# Antibody mutations against a HIT domain-containing protein

The target is a HIT domain-containing protein from Burkholderiales.

Target sequence: MHMHIVPRYYVQSTEDHEFLRADGEGGVDYAPLIVNASPFTSPEAAADAVQDHCGGQGVVFRCYELEGS

Starting antibody Fv, with heavy (HC) and light (LC) chains each numbered sequentially: VH: QVQLVQSGAEVKKPGASVKVSCKASGYTFTDSKIHWVRQAPGQGLEWMGRINPKNGETKYAPRLQDRVTMTRDTSTSTVYMELSSLRSEDTAVYYCARVDLDTIMAYWGQGTTVTVSS VL: DVVMTQSPLSLPVTLGQPASISCKSSQSVVGDFDSTELHWFQQRPGQSPRRLIYKVSNRDSGVPDRFSGSGSGTDFTLKISRVEAEDVGVYYCMQSAHHPLTFGQGTRLEIK

Predicted starting complex, target first:
């Protein structure tokens, strides 16, 4: 088994403290817990999401996760 | 067990309206959007729109947006689709369907036949 | 609107033989989280549609492993490794990356 530690980026609104997650139709929804949030794979995409979906009122969390198989 | 149970068949005249219900059970009603899809006899599937039961927000197919209204009642876990100014080409089976982000499970109602005839 | 084009539209297959259905989108169907929003549905005669595969290649619970999905970009494929009698029906691809959500025209699979 070959495992990698990779960065993943999560966005939380600072106004209601909810996290961004995928909505199943190509867009964005919100979840109260990070375990139910969706990761971005780049910090640039996460920063764009803060502007686009949080009106600039959000924070980006960088988490390191195991990826492999 | 997720279930979507729809109201019974309807026969309508042109110019009338129809309101189809879809009662959800087996999950937290406000966690998933409900879509409506119709299928004319012998034809393919056409997306009509969807509603977010959490806040009532809707998106409608542009072809239908002037005639379709989707609502929900959180106290009964039920969504409604109303189609007004009915035409014969609105004769179809109308399905509600749930799309869930976490598992992307597609649960479909049993369908509601709406017949529009003079 | 994103146009989803399936081929063939009619697919007669001998029992036990493989079947392959193509679906092409008129534009990218990748959503905000780099998720390719291309899904496959089966409609058996007289029944509601049933999702088989979501996000290109993920099989739904209870779907036999003879069904597989693949593809990238705008070109996607549903394969059935060995067709069984219960596989008769119409198969639709659908994209959920752009509103309105759009289905392919359907591919009717029949046993010959």
């Amino acid at each position: 088994m070959h495992m990698h530690i990779v960065p993943r980026y999560y966005v939380q609104s600072t106004e209601d403290h909810e996290f961004l997650r995928a909505d199943g139709e190509g867009g964005v929804d919100y979840a109260p817990l990070i375990v139910n949030a969706s990761p971005f794979t780049s910090p640039e995409a996460a920063a764009d999401a803060v502007q686009d979906h949080c009106g600039g009122q959000g924070v980006v969390f960088r988490c390191y996760e195991l990826e492999g198989s | 067990q997720v279930q979507l149970v729809q109201s019974g068949a309807e026969v309508k005249k042109p110019g009338a309206s129809v309101k189809v219900s879809c009662k959800a059970s087996g999950y937290t009603f406000t966690d998933s959007k409900i879509h409506w899809v119709r299928q004319a006899p012998g034809q393919g599937l056409e997306w009509m729109g969807r509603i977010n039961p959490k806040n009532g927000e809707t998106k409608y197919a542009p072809r239908l947006q002037d005639r379709v209204t989707m609502t929900r009642d959180t106290s009964t876990s039920t969504v409604y689709m109303e189609l007004s100014s009915l035409r014969s080409e609105d004769t179809a089976v109308y399905y509600c369907a749930r799309v869930d982000l976490d598992t992307i499970m597609a649960y479909w109602g049993q369908g509601t036949t709406v017949t529009v005839s003079s | 609107d994103v146009v989803m084009t399936q081929s063939p539209l009619s697919l007669p297959v001998t029992l036990g033989q493989p079947a392959s259905i193509s679906c092409k989108s008129s534009q990218s169907v990748v959503g905000d989280f780099d998720s390719t929003e291309l899904h496959w549905f089966q409609q058996r005669p007289g029944q509601s549609p049933r999702r088989l595969i979501y996000k290109v290649s993920n099989r739904d619970s209870g779907v036999p492993d003879r069904f597989s999905g693949s593809g990238s970009g705008t070109d996607f494929t549903l394969k059935i490794s060995r067709v069984e009698a219960e596989d008769v029906g119409v198969y639709y691809c659908m994209q959920s990356a752009h509103h309105p959500l759009t289905f392919g025209q359907g591919t009717r699979l029949e046993i010959k």

Every structure and outcome here is computed, and none comes from an experiment.

## Step 1: LC S96→R

LC S96 rests against target E25 and shares a backbone hydrogen bond with target G26. What happens with arginine here?

Result: Predicted binding is sharply reduced, and no reliable pose emerges. Arginine is probably too long to sit so near the target loop.

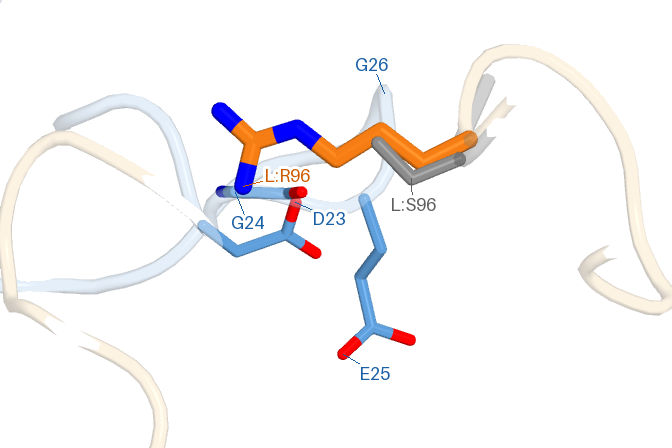
LC S96→R overlaid on the earlier pose, with the old side chain gray, the new one orange and target D23 to G26 blue. Only one of the repeated predictions is pictured each time, with dashes for its possible hydrogen bonds; some don't hold up in repeat predictions, and the text doesn't count them.

## Step 2: HC L101→T / LC H99→Y

HC L101 has no consistent target contact, while LC H99 hydrogen-bonds to target E25. How do threonine and tyrosine compare?

Result: Computed binding goes down, and the pose is uncertain. Disturbing the histidine's bond is a plausible cause, but either mutation could be responsible.

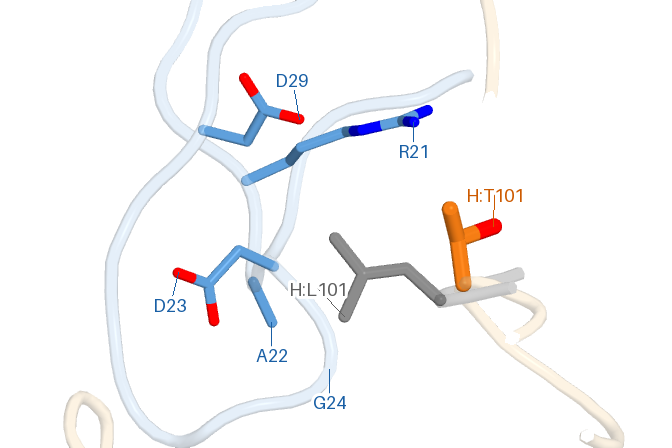
HC L101→T overlaid on the earlier pose, near target R21 to G24 and D29.

## Step 3: LC E37→Q / LC S96→D

LC E37 grazes target G24 and G26, and LC S96 lies against target E25. What if the negative charge moves from position 37 to 96?

Result: The pair is computed to be unfavorable. No dependable pose shows why, though the aspartate may repel target E25.

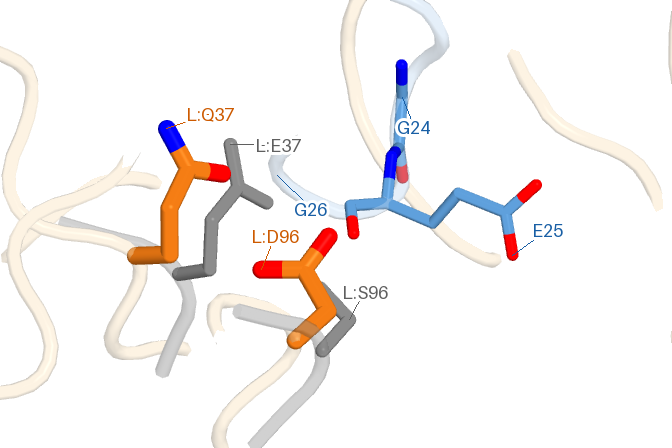
LC E37→Q / LC S96→D beside target G24, E25 and G26.

## Step 4: HC R50→L / LC S96→G

Both residues touch target E25, and HC R50 forms a salt bridge with it. What do leucine and glycine do in their place?

Result: The modelled interface deteriorates severely, leaving no trustworthy pose. Losing the positive charge probably hurts, and glycine may also loosen its loop.

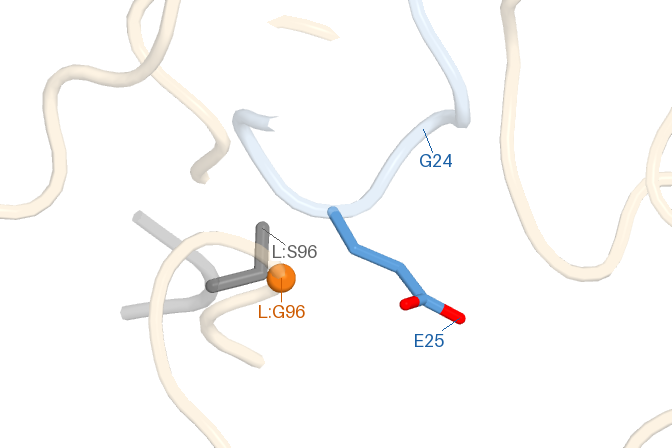
LC S96→G beside target G24 and E25.

## Step 5: LC F33→H

LC F33 nestles among target L20, R21, A22, V28, S38, P39 and F40. How does a different ring fare?

Result: Predicted binding is reduced, so the starting antibody remains the best design so far. The pose is unresolved, but this largely nonpolar patch likely suits phenylalanine better than the smaller, more polar histidine.

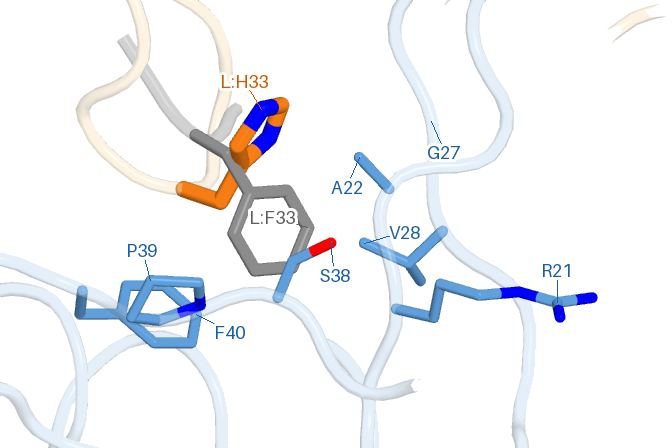
LC F33→H among target R21, A22, V28, S38, P39 and F40.

## Step 6: HC V99→N

HC V99, in the third heavy-chain binding loop, only brushes target G24. What follows from making it polar?

Result: The modelled interface improves, and this becomes the best design so far. HC N99 lightly touches target D23 and E25. Elsewhere, HC H35 settles against target E25 and HC D102 hydrogen-bonds to target S38, while HC K33 loses its salt bridge to target E25. An amide may suit these acidic surroundings better than valine, or the benefit may be indirect.

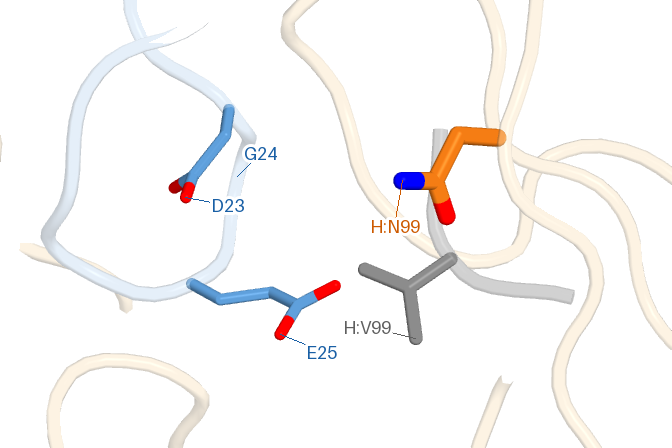
HC V99→N near target D23, G24 and E25.

## Step 7: HC L101→E / LC F33→W

HC L101 now leans on target N36, in a helix, and LC F33 still occupies its patch around target A22 and F40. What about an acid at the first position and a larger ring at the second?

Result: Computed binding drops steeply, with no credible pose. Tryptophan may overfill the patch, although glutamate's share of the loss is unknown.

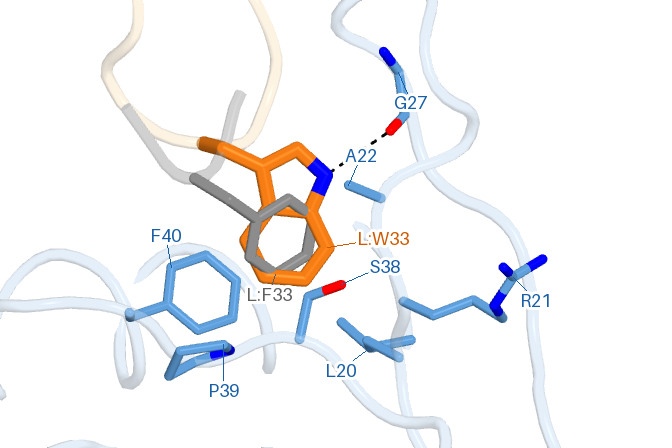
LC F33→W among target L20 to A22 and S38 to F40.

## Step 8: LC A97→H

LC A97 makes only glancing contact with target E25 and G26. What does a longer, polar side chain bring?

Result: The mutation is computed to be unfavorable. Histidine hydrogen-bonds to the backbone of target G26, but LC S96 loses its bond to the backbone of target G24, and LC H99 no longer rests on target E25. The new bond seems to come at its neighbours' expense.

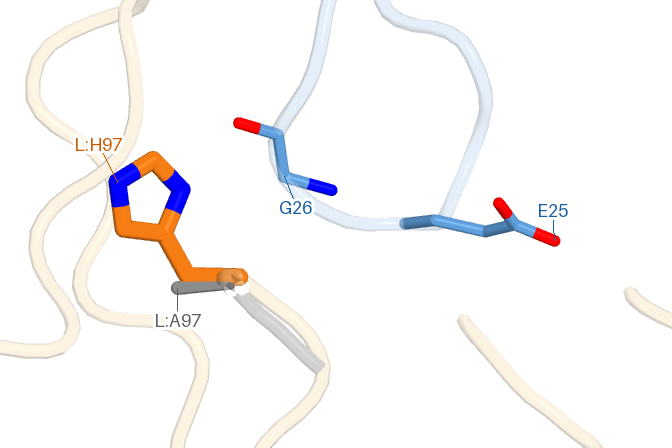
LC A97→H near target E25 and G26, with the old binder overlaid on the new pose.

## Step 9: HC K54→Q

HC K54, in the second heavy-chain binding loop, has no stable partner on the target. Does its charge matter?

Result: Predicted binding is reduced, although glutamine finds no steady partner either. HC K33 gains a salt bridge to target D29, and LC E37 closes on target G26. Meanwhile HC D102, LC F33 and LC S96 lose contacts with target S38, V28 and G24, respectively. Nothing at position 54 itself explains these shifts.

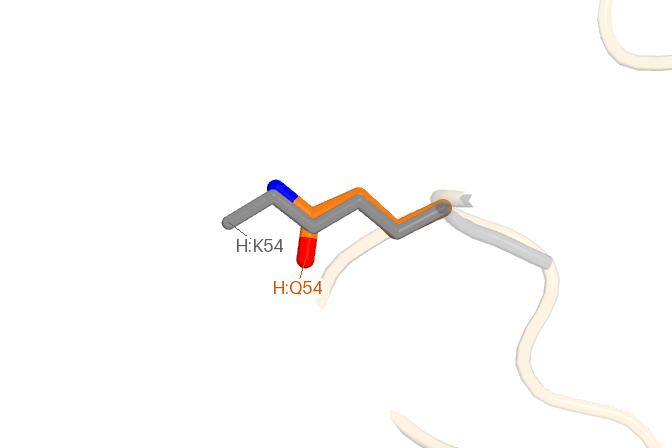
HC K54→Q with the old binder overlaid on the new pose and no target residue near enough to draw.

## Step 10: LC S35→I

LC S35 shares a loop with LC F33 but makes no lasting target contact. How does a branched, nonpolar residue do?

Result: Computed binding goes up, and the mutation joins HC V99→N in the best design so far. Isoleucine just reaches target A22, while the bond from HC D102 to target S38 disappears. It may extend the nonpolar surface beside LC F33, though so light a contact is a thin explanation.

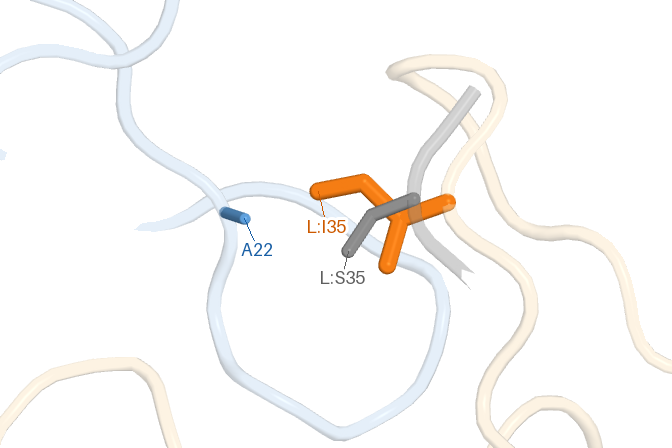
LC S35→I beside target A22.

## Step 11: HC I104→D / LC D32→A

HC I104 skims target G24 and E25. LC D32 lies against target G27 and V28, with a backbone hydrogen bond to target G26. What if one chain gains an acid and the other loses one?

Result: Predicted binding is improved, and both mutations are carried forward. LC A32 keeps the backbone bond and the contact with target G27. HC D104 presses on target G24, though close to the like charge of target E25. HC K33 regains its salt bridge to that glutamate, and LC F33 leaves target V28. This step alone cannot divide the credit.

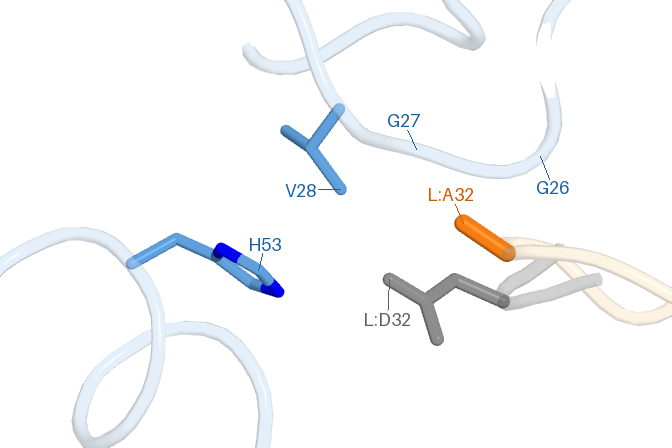
LC D32→A near target G26, G27, V28 and H53.

## Step 12: LC G31→L

LC G31 sits at the edge of contact with target G26. What happens when it acquires a side chain?

Result: The modelled interface deteriorates badly, and the antibody cannot be placed reliably. Leucine may crowd the target, or the binder loop may need a backbone shape that favors glycine.

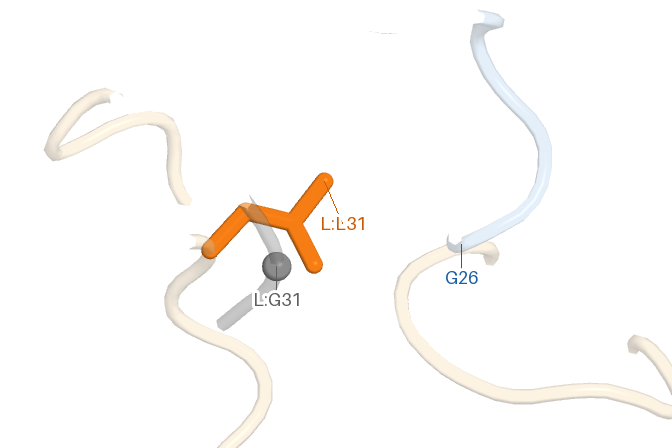
LC G31→L beside target G26.

## Step 13: LC A32→D

LC A32 touches target G27 and bonds through its backbone to target G26. What if aspartate returns while HC D104 stays?

Result: Predicted binding is greatly reduced. The backbone bond survives and LC F33 regains target V28, but position 32 loses its packing against target G27. This isolates alanine as important in the current design, perhaps because aspartate is costly to shield from water here.

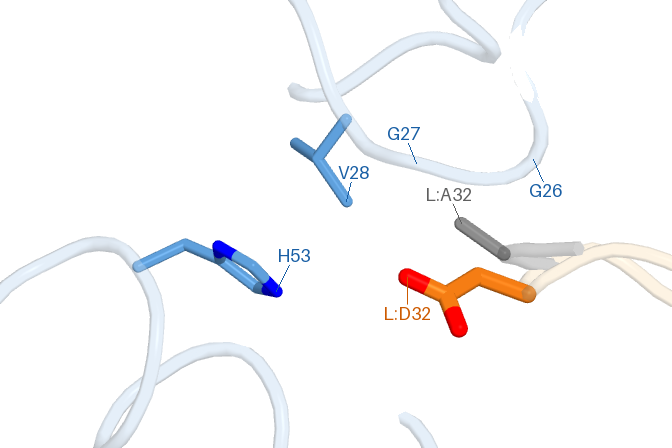
LC A32→D near target G26, G27, V28 and H53.

## Step 14: LC A32→N

Asparagine resembles aspartate without the charge. How does it fare in alanine's place against target G26 and G27?

Result: It is computed to be strongly unfavorable. Asparagine keeps the backbone bond, adds a hydrogen bond to the backbone of target G26 and reaches target V28. Its packing against target G27 is lost, as is that of HC D104 against target G24. Charge alone therefore seems not to explain the preference for alanine.

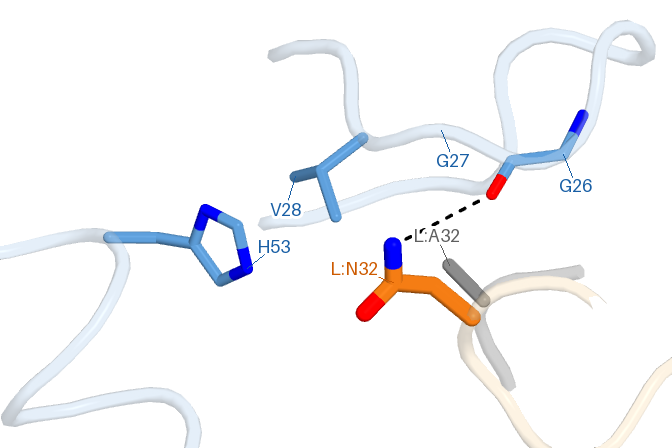
LC A32→N near target G26, G27, V28 and H53.

## Step 15: HC I34→M / LC A32→E

HC I34 has no regular target contact, while LC A32 meets target G26 and G27. What do longer, flexible side chains do?

Result: Computed binding goes down. Methionine gains no steady contact. Glutamate retains the backbone bond and lies along target G26, G27 and V28, and LC F33 also reaches target V28. The wider contact may not repay the cost of confining a charge, though methionine could contribute to the loss.

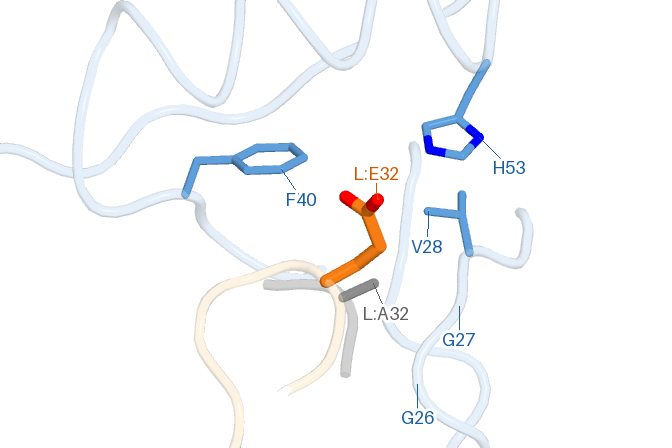
LC A32→E near target G26, G27, V28, F40 and H53.

## Step 16: LC A32→L

LC A32 offers only a methyl side chain beside target G26 and G27. What about a larger one that is still nonpolar?

Result: The modelled interface deteriorates. Leucine touches target G27 and LC F33 recovers target V28, but the backbone bond to target G26 is gone. Taken together, the variants suggest that a small residue seats this loop best, although the penalty does not simply track size.

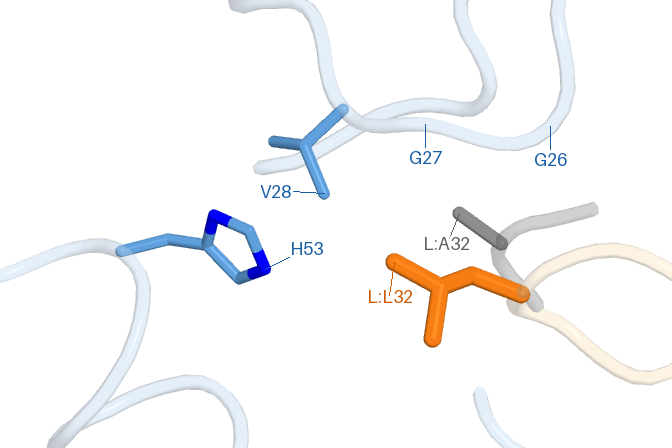
LC A32→L near target G26, G27, V28 and H53.

## What the predictions favor

The best design overall comes from step 11 and carries HC V99→N / HC I104→D / LC D32→A / LC S35→I. Its predicted binding is greatly improved over the start, and its interface is modelled with confidence.

Final sequence: VH: QVQLVQSGAEVKKPGASVKVSCKASGYTFTDSKIHWVRQAPGQGLEWMGRINPKNGETKYAPRLQDRVTMTRDTSTSTVYMELSSLRSEDTAVYYCARNDLDTDMAYWGQGTTVTVSS VL: DVVMTQSPLSLPVTLGQPASISCKSSQSVVGAFDITELHWFQQRPGQSPRRLIYKVSNRDSGVPDRFSGSGSGTDFTLKISRVEAEDVGVYYCMQSAHHPLTFGQGTRLEIK

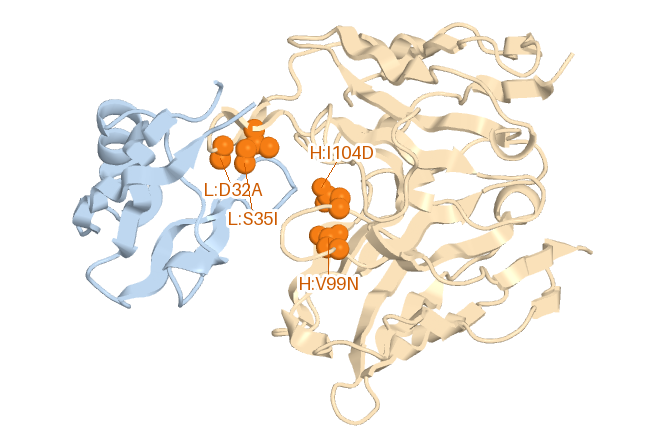
The final complex, with the target pale blue, the binder pale orange and side chains that differ from the start as orange spheres.

The predictions favor a binder that grips the target loop from D23 to G27. Target E25 calls for positive or hydrogen-bonding partners, supplied by HC K33, HC R50 and LC H99. The target's glycines are met by small residues: LC A32 and LC S96 bond backbone to backbone with target G26, with glycine retained at LC 31. LC E37 and HC D104 rest against target G24, though neither is shown to help by itself.

Beside that loop, the models favor phenylalanine at LC 33 for the patch formed by target L20 to A22 and S38 to F40. At the margins, they prefer a polar amide at HC 99 and nonpolar isoleucine at LC 35, while keeping alanine at LC 97 and lysine at HC 54.

They argue against larger side chains at LC 31, 32, 96 and 97, a more polar ring at LC 33, and probably the removal of target E25's partners. Above all, they discourage adding a contact at the cost of the close backbone fit around target G24 to G27.